Nanobody variants against a DUF47 family protein

Target, a DUF47 family protein from Actinomycetota: MGIRDFIHFLEEHQDRLKRSQSLSDEEREETLREAETMVGMADAAIRELESVIVNRRLNLPEEHAVRFAQDVFLYLREEEEKIKEALREPAPRDAAEGPL

Starting nanobody, numbered sequentially along the chain: QVQLQESGGGLVQAGGSLRLSCAASGSIADVKFATWYRQAPGKQREWVATMLREGSKFYASSVEGRFTLSRDNAKNTVYLQMNSLKPEDTAVYYCNLKKDGRSYWGQGTQVTVSS

In silico complex, binder last:
Amino acid sequence: MGIRDFIHFLEEHQDRLKRSQSLSDEEREETLREAETMVGMADAAIRELESVIVNRRLNLPEEHAVRFAQDVFLYLREEEEKIKEALREPAPRDAAEGPL
Amino acid sequence: QVQLQESGGGLVQAGGSLRLSCAASGSIADVKFATWYRQAPGKQREWVATMLREGSKFYASSVEGRFTLSRDNAKNTVYLQMNSLKPEDTAVYYCNLKKDGRSYWGQGTQVTVSS
């Protein structure tokens, strides 16, 4: 599984978030579970890449490439955390706006 | 319409091992994600491990090196081998399979690790 697959899932979750007021409770819970799983997999990938840095004798370009990949997974992880936070909070429409 | 049945939980002493099974009523060869979660009393559900269709495996840091995912497509079953169990591993373990844009859940299996 590569970075492209993570981006695809993040985009799907971002699309669902745009429709969050129309999501069923089941769809919201499913999206939260999937985002939690993507965060977990990104964390695991970051740890594996750190192990490569620590346990392998990498030259400078190789170490830079591995750290760049870690930064990409960290970005994807943080975006999925934002999805989780947004879905756990009430939609902005629960503000005290009167009927039309 | 995939039905899942989890099994293999039970009571074990710390340092022991258990193997959880998640048996599906249909093919799992095209399952995109096979995931184990756990929930201990009074705590939020926790991601444990995920296996992708191509066989890549990911583990939470709390279980890495102790737990191992595997599957047997001929038996439509995903396994979680749990070694070096700790009291902190005590929880209900849930299997989730994502297939064809749908998620399927088992009922959970209790794992209790005594000190």
């Amino acid at each position: 599984m590569g970075i492209r697959d993570f981006i695809h899932f993040l985009e799907e979750h971002q699309d669902r978030l745009k429709r969050s007021q129309s999501l069923s409770d089941e769809e919201r819970e499913e999206t939260l579970r999937e985002a939690e799983t993507m965060v977990g997999m990104a964390d695991a990938a970051i740890r594996e890449l750190e192990s490569v840095i620590v346990n392998r004798r990498l030259n400078l370009p190789e170490e830079h490439a591995v750290r760049f990949a870690q930064d990409v997974f960290l970005y994807l992880r943080e975006e999925e955390e934002k999805i989780k936070e947004a879905l756990r909070e009430p939609a902005p429409r629960d503000a005290a706006e009167g009927p039309l | 319409q995939v039905q899942l049945q989890e099994s293999g939980g039970g009571l074990v002493q710390a340092g022991g091992s258990l193997r959880l099974s998640c048996a599906a009523s249909g093919s799992i060869a095209d399952v995109k994600f096979a995931t184990w979660y756990r929930q201990a009393p009074g705590k939020q559900r926790e991601w444990v491990a995920t296996m992708l269709r191509e066989g890549s495996k990911f583990y939470a840091s709390s279980v890495e090196g102790r737990f191992t995912l595997s599957r047997d497509n001929a038996k439509n079953t995903v396994y979680l081998q749990m070694n070096s169990l700790k009291p902190e591993d005590t929880a209900v373990y849930y299997c989730n399979l994502k297939k064809d844009g749908r998620s399927y859940w088992g009922q959970g299996t209790q794992v209790t690790v005594s000190s």

All structures and effects on binding here are model predictions, not laboratory measurements.

1. What does F58Y, in the binder's CDR2, do to the starting design? Prediction: The modelled interface improves. The ring still lies against target Met41 and Ala44 and now reaches Ala45, although binder Leu52 leaves target Met1. Wider coverage of this helix may explain the gain. The variant becomes the reference, the best design so far, on which further mutations are made and judged.

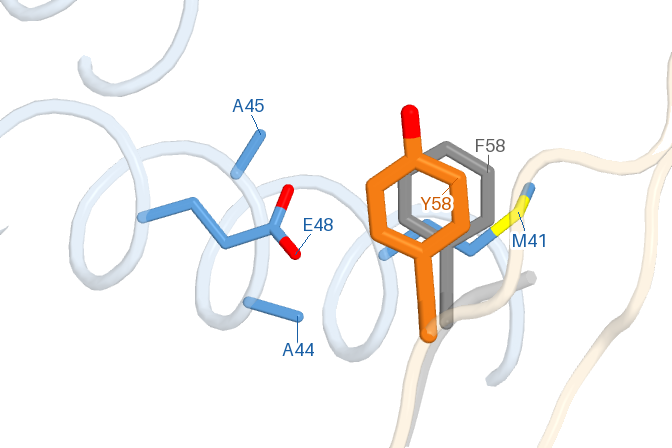
F58Y beside target Met41, Ala44 and Ala45, with the old side chain gray, the new one orange and target residues blue. Dashes in these pictures mark polar contacts in a single prediction; only those that persist from model to model count as bonds in the text.

2. How do the CDR2 mutations R53G and Y58R fare? Prediction: The modelled interface deteriorates sharply, and the binder cannot be placed reliably. Its Arg53 had no stable target contact, whereas Tyr58 covered a nonpolar patch. A charge probably suits that patch poorly, though glycine could also loosen the loop. Neither mutation is kept.

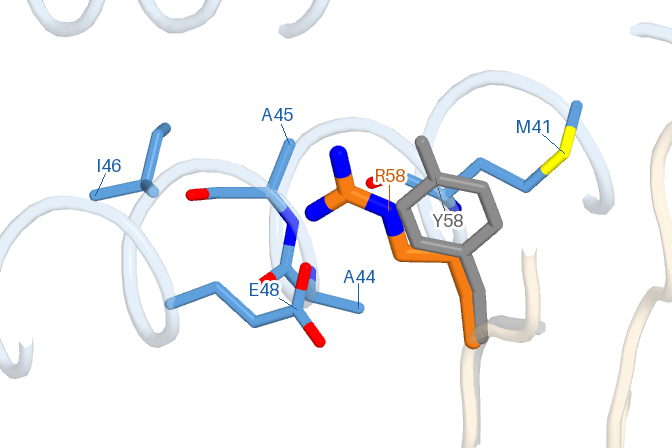
Y58R, laid onto the reference pose, near target Met41, Ala44 and Ala45.

3. What follows from K32L in CDR1 with E54D and S56F in CDR2? Prediction: The modelled interface deteriorates, so the reference stands. Leu32 rests on target Phe9 as lysine did, Asp54 and Phe56 only graze target Met1, and binder Leu52 regains its contact with that methionine. These small changes do not explain the decline.

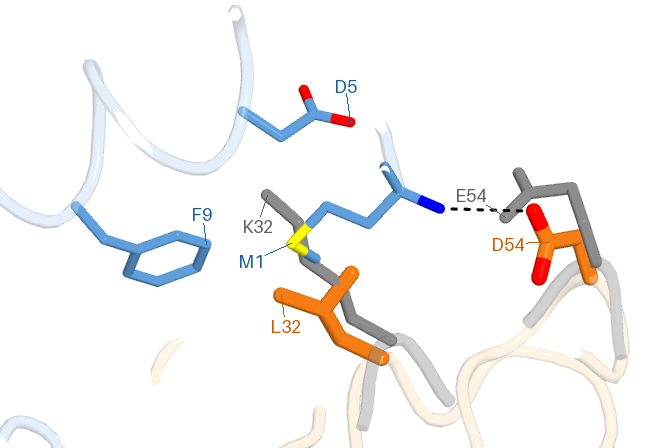
K32L and E54D with target Met1, Asp5 and Phe9.

4. What happens with Y59F in CDR2 and S103Y in CDR3? Prediction: The modelled interface is essentially unchanged. Binder residue 59 hydrogen-bonds to target Arg47 through its backbone, so the bond survives removal of the hydroxyl. Tyr103 gives up serine's hydrogen bond to target Glu30 for one to Glu34 and lies against both, perhaps an even trade. The pair is not retained.

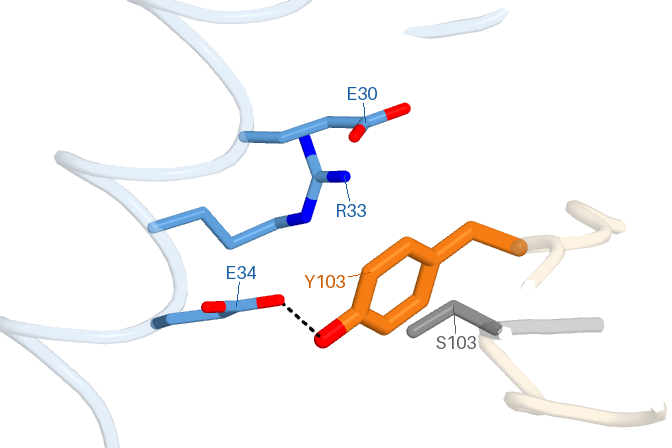
S103Y beside target Glu30, Arg33 and Glu34.

5. What is the effect of S56Y in CDR2 with S103G in CDR3? Prediction: The modelled interface improves greatly. Ser56 had no lasting contact, but Tyr56 covers target Met1 and Gly2 and hydrogen-bonds to the Met1 backbone. Binder Tyr58 now bonds to that backbone too and meets target Phe6. Binder Phe33 gains target Asp5, while binder Lys32 leaves target Phe9. Gly103 loses serine's bond to target Glu30, so a better hold on the target's N-terminus is the likely benefit, although the mutations are not separated here. This becomes the reference.

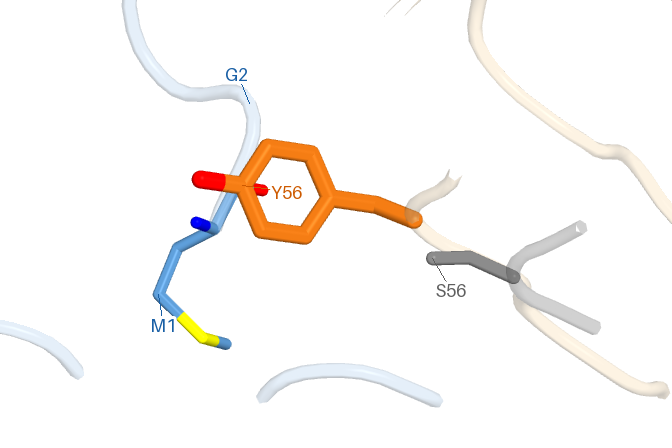
S56Y with target Met1 and Gly2.

6. How does the reference respond to Y59F plus the CDR3 mutations N96H and G103W? Prediction: The modelled interface deteriorates. His96 gains contact with target Arg33, and Trp103 lies against target Glu30 and Glu34, bonding to the latter. However, the pose shifts: binder Phe33 trades target Asp5 and Met38 for Met1, and binder Trp47 loses target Thr37. The added bulk may displace existing packing. All three are dropped.

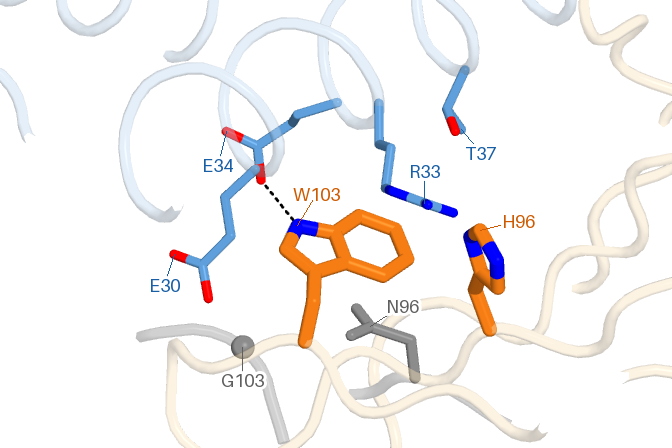
G103W and N96H near target Glu30, Arg33, Glu34 and Thr37.

7. What does G101E in CDR3 do alone? Prediction: The modelled interface holds about level. Gly101 only brushed target Glu12 and Arg16. Glutamate puts a negative charge near Glu12, and binder Leu52 loses target Met41, but neither change appears costly. The reference keeps glycine.

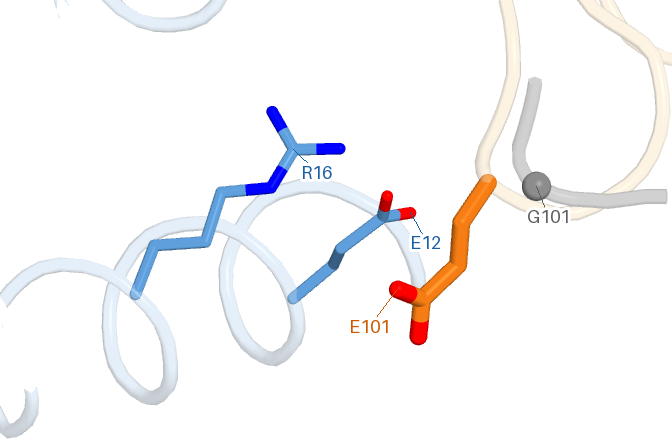
G101E beside target Glu12 and Arg16.

8. What comes of pairing E54D with Y56F in CDR2? Prediction: The modelled interface deteriorates severely. Lacking the hydroxyl, Phe56 makes no bond to the target Met1 backbone and only skims target Met1 and Glu48. Asp54 escapes the like charge of target Asp5 but finds no partner, and binder Lys98 loses a salt bridge to target Glu12. The missing hydroxyl is a plausible cause, though E54D may contribute. Neither is kept.

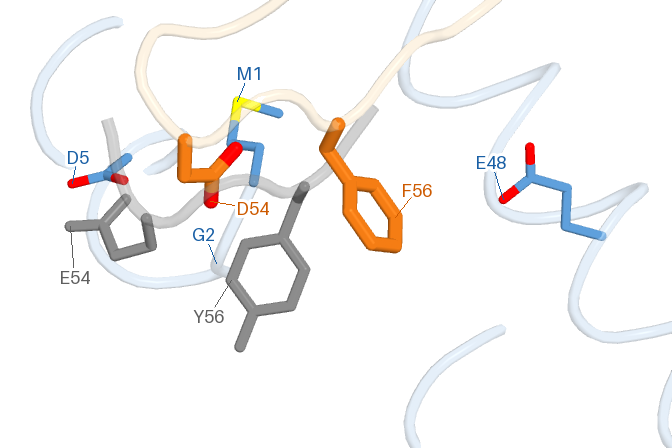
Y56F and E54D with target Met1, Gly2, Asp5 and Glu48.

9. How does Y56M fare alongside G101R? Prediction: The modelled interface deteriorates, leaving the reference in place. Met56 still touches target Met1 but lacks tyrosine's hydrogen bond and its contact with target Gly2, and binder Tyr58 loses target Phe6. Arg101 forms no salt bridge with nearby target Glu12 or Glu30. A flexible nonpolar chain seems to replace only part of what tyrosine does.

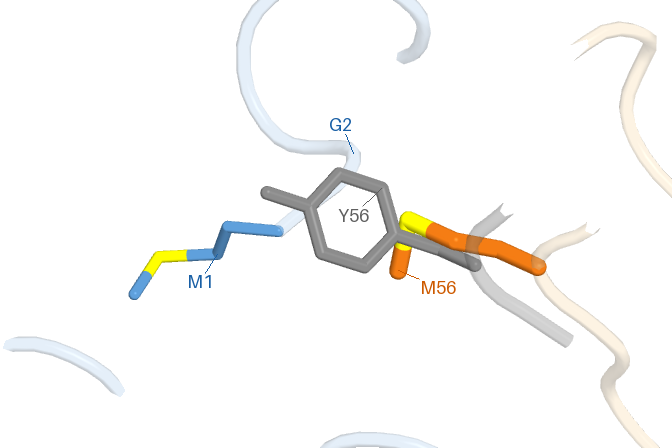
Y56M near target Met1 and Gly2.

10. What happens when Y58F restores the original residue? Prediction: The modelled interface deteriorates greatly, with no dependable pose. Only a hydroxyl is removed, suggesting that Tyr58's bond to the target Met1 backbone matters in this reference, alongside its packing against target Phe6, Met41, Ala44 and Ala45. Tyrosine stays.

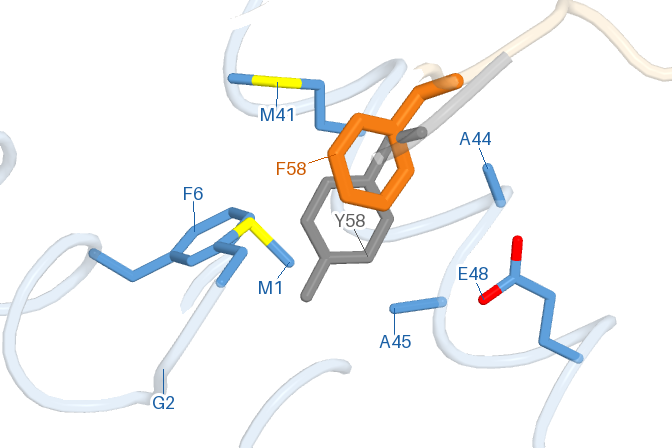
Y58F among target Met1, Phe6, Met41, Ala44 and Ala45.

11. What does Y56G do by itself? Prediction: A large deterioration of the modelled interface follows. Glycine retains neither the hydrogen bond to target Met1 nor the packing against Met1 and Gly2. A salt bridge gained between binder Arg45 and target Glu36 apparently cannot compensate. This single mutation supports a major role for Tyr56, which is retained.

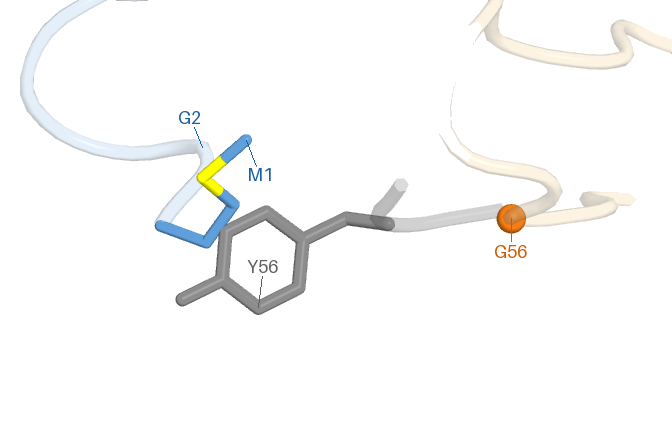
Y56G beside target Met1 and Gly2.

12. How does L52Y in CDR2 compare with the reference? Prediction: The modelled interface deteriorates sharply. Leucine sat against target Asp5 and Met41, whereas tyrosine meets target Met1, and binder Tyr56 loses its bond there. The larger ring may crowd the target's N-terminus, outweighing new salt bridges from binder Arg45 to target Glu29 and Glu36. Leucine stays.

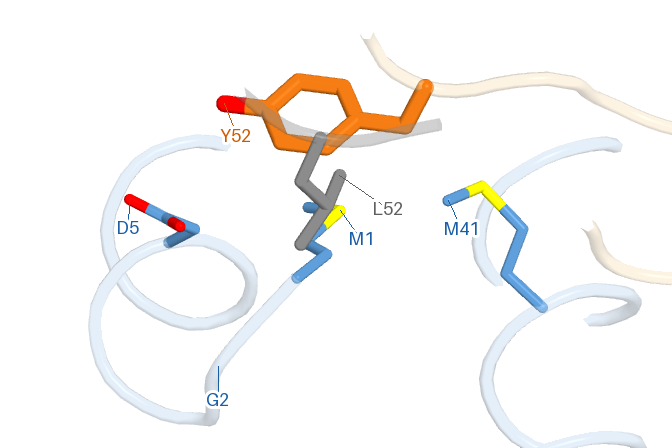
L52Y with target Met1, Gly2, Asp5 and Met41.

13. What results from F33L in CDR1 together with E54D and Y58F? Prediction: The modelled interface deteriorates heavily. Leu33 keeps target Phe9 but loses Asp5, Met38 and Met41, and binder Asp54 has no stable partner. Phe58 still covers the target helix, yet neither it nor binder Tyr56 bonds to the target Met1 backbone. Losing those bonds plausibly matters, as variants 10 and 11 suggest, but the three effects cannot be separated. None is carried forward.

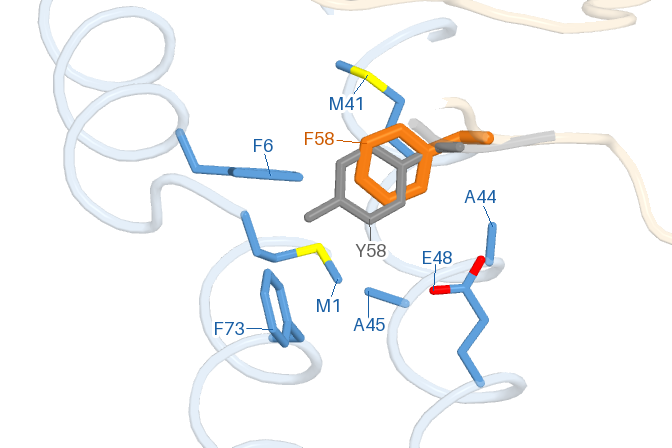
Y58F near target Met1, Phe6, Met41, Ala44 and Ala45.

14. What about T50S and Y58N in CDR2 with G103D? Prediction: The modelled interface deteriorates drastically, and no trustworthy pose emerges. Binder Thr50 and Tyr58 both touched target Met41, so smaller polar residues may leave it poorly covered. Asp103 might also repel target Glu30. The reference stands.

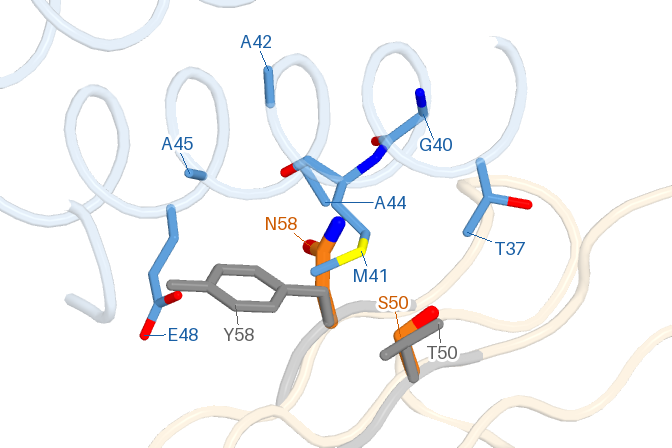
Y58N and T50S, laid onto the reference pose, near target Thr37, Met41, Ala44 and Ala45.

15. What is the effect of E54T alone? Prediction: The modelled interface deteriorates. Threonine removes the negative charge near target Asp5 and makes no lasting contact. Binder Leu52 loses target Met41, but that also happens without penalty in variant 7, so the contacts leave this result unexplained. Glu54 is retained.

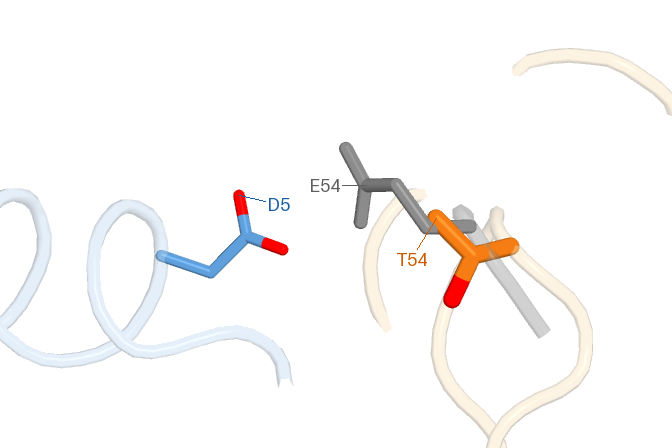
E54T beside target Asp5.

16. How do F33V in CDR1 and G101E and G103N in CDR3 fare together? Prediction: The modelled interface improves. Where glycine hardly reached the target, Asn103 hydrogen-bonds to its Glu30, Arg33 and Glu34. An amide both donates and accepts hydrogen bonds, which may suit this mixed-charge patch. Val33 keeps only target Phe9, and Glu101, neutral in effect on its own, again sits near target Glu12. Asn103 is a plausible source of the gain, but no variant isolates it. All three enter the reference.

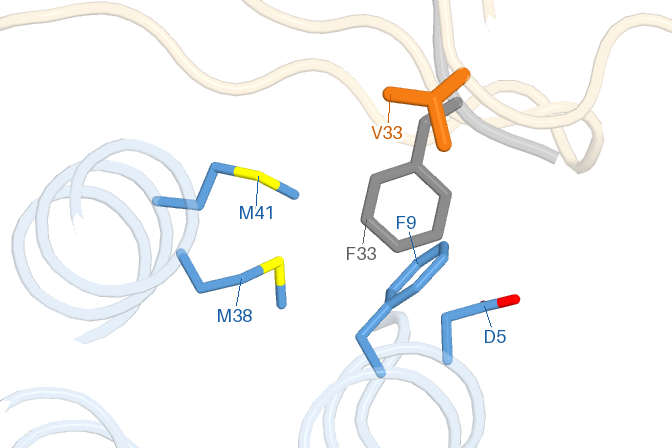
F33V with target Asp5, Phe9, Met38 and Met41.

Variant 16 is the best design overall. It carries F33V, S56Y, F58Y, G101E and S103N relative to the start, and its modelled interface is greatly improved and confidently predicted.

Final sequence: QVQLQESGGGLVQAGGSLRLSCAASGSIADVKVATWYRQAPGKQREWVATMLREGYKYYASSVEGRFTLSRDNAKNTVYLQMNSLKPEDTAVYYCNLKKDERNYWGQGTQVTVSS

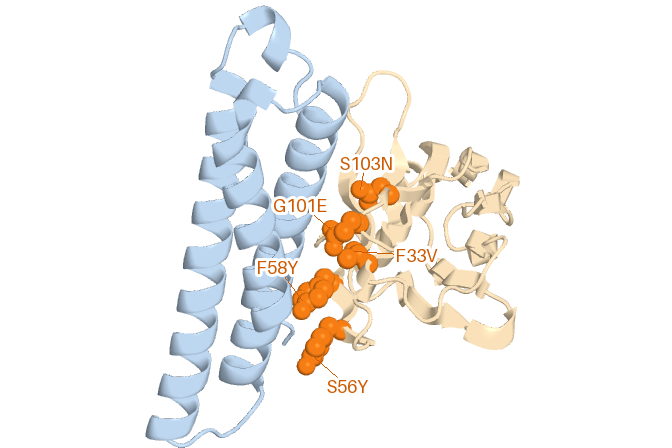
The whole final complex, with the target pale blue, the binder pale orange and side chains that differ from the start as orange spheres.

Against this target, the predictions chiefly favor tyrosines at binder positions 56 and 58. Both bond to the target Met1 backbone, with one ring covering the N-terminus and the other target Phe6, Met41, Ala44 and Ala45. Nearby, they favor Leu52 and, for unclear reasons, Glu54. A compact, polar Asn103 facing target Glu30, Arg33 and Glu34 is favored in combination with Glu101 and a small nonpolar Val33 against target Phe9.

The rest of the modelled interface is not tested residue by residue. Binder Trp47 and Thr50 cover target Met41, binder Tyr37 and Trp105 meet target Arg33, and salt bridges join binder Glu64 to target Arg47 and binder Lys98 to target Glu12 and Glu34.

The predictions argue against replacing either key tyrosine, even with phenylalanine, or enlarging Leu52 to tyrosine. In the combinations tried, a bulky aromatic at 103 adds contacts without any predicted benefit.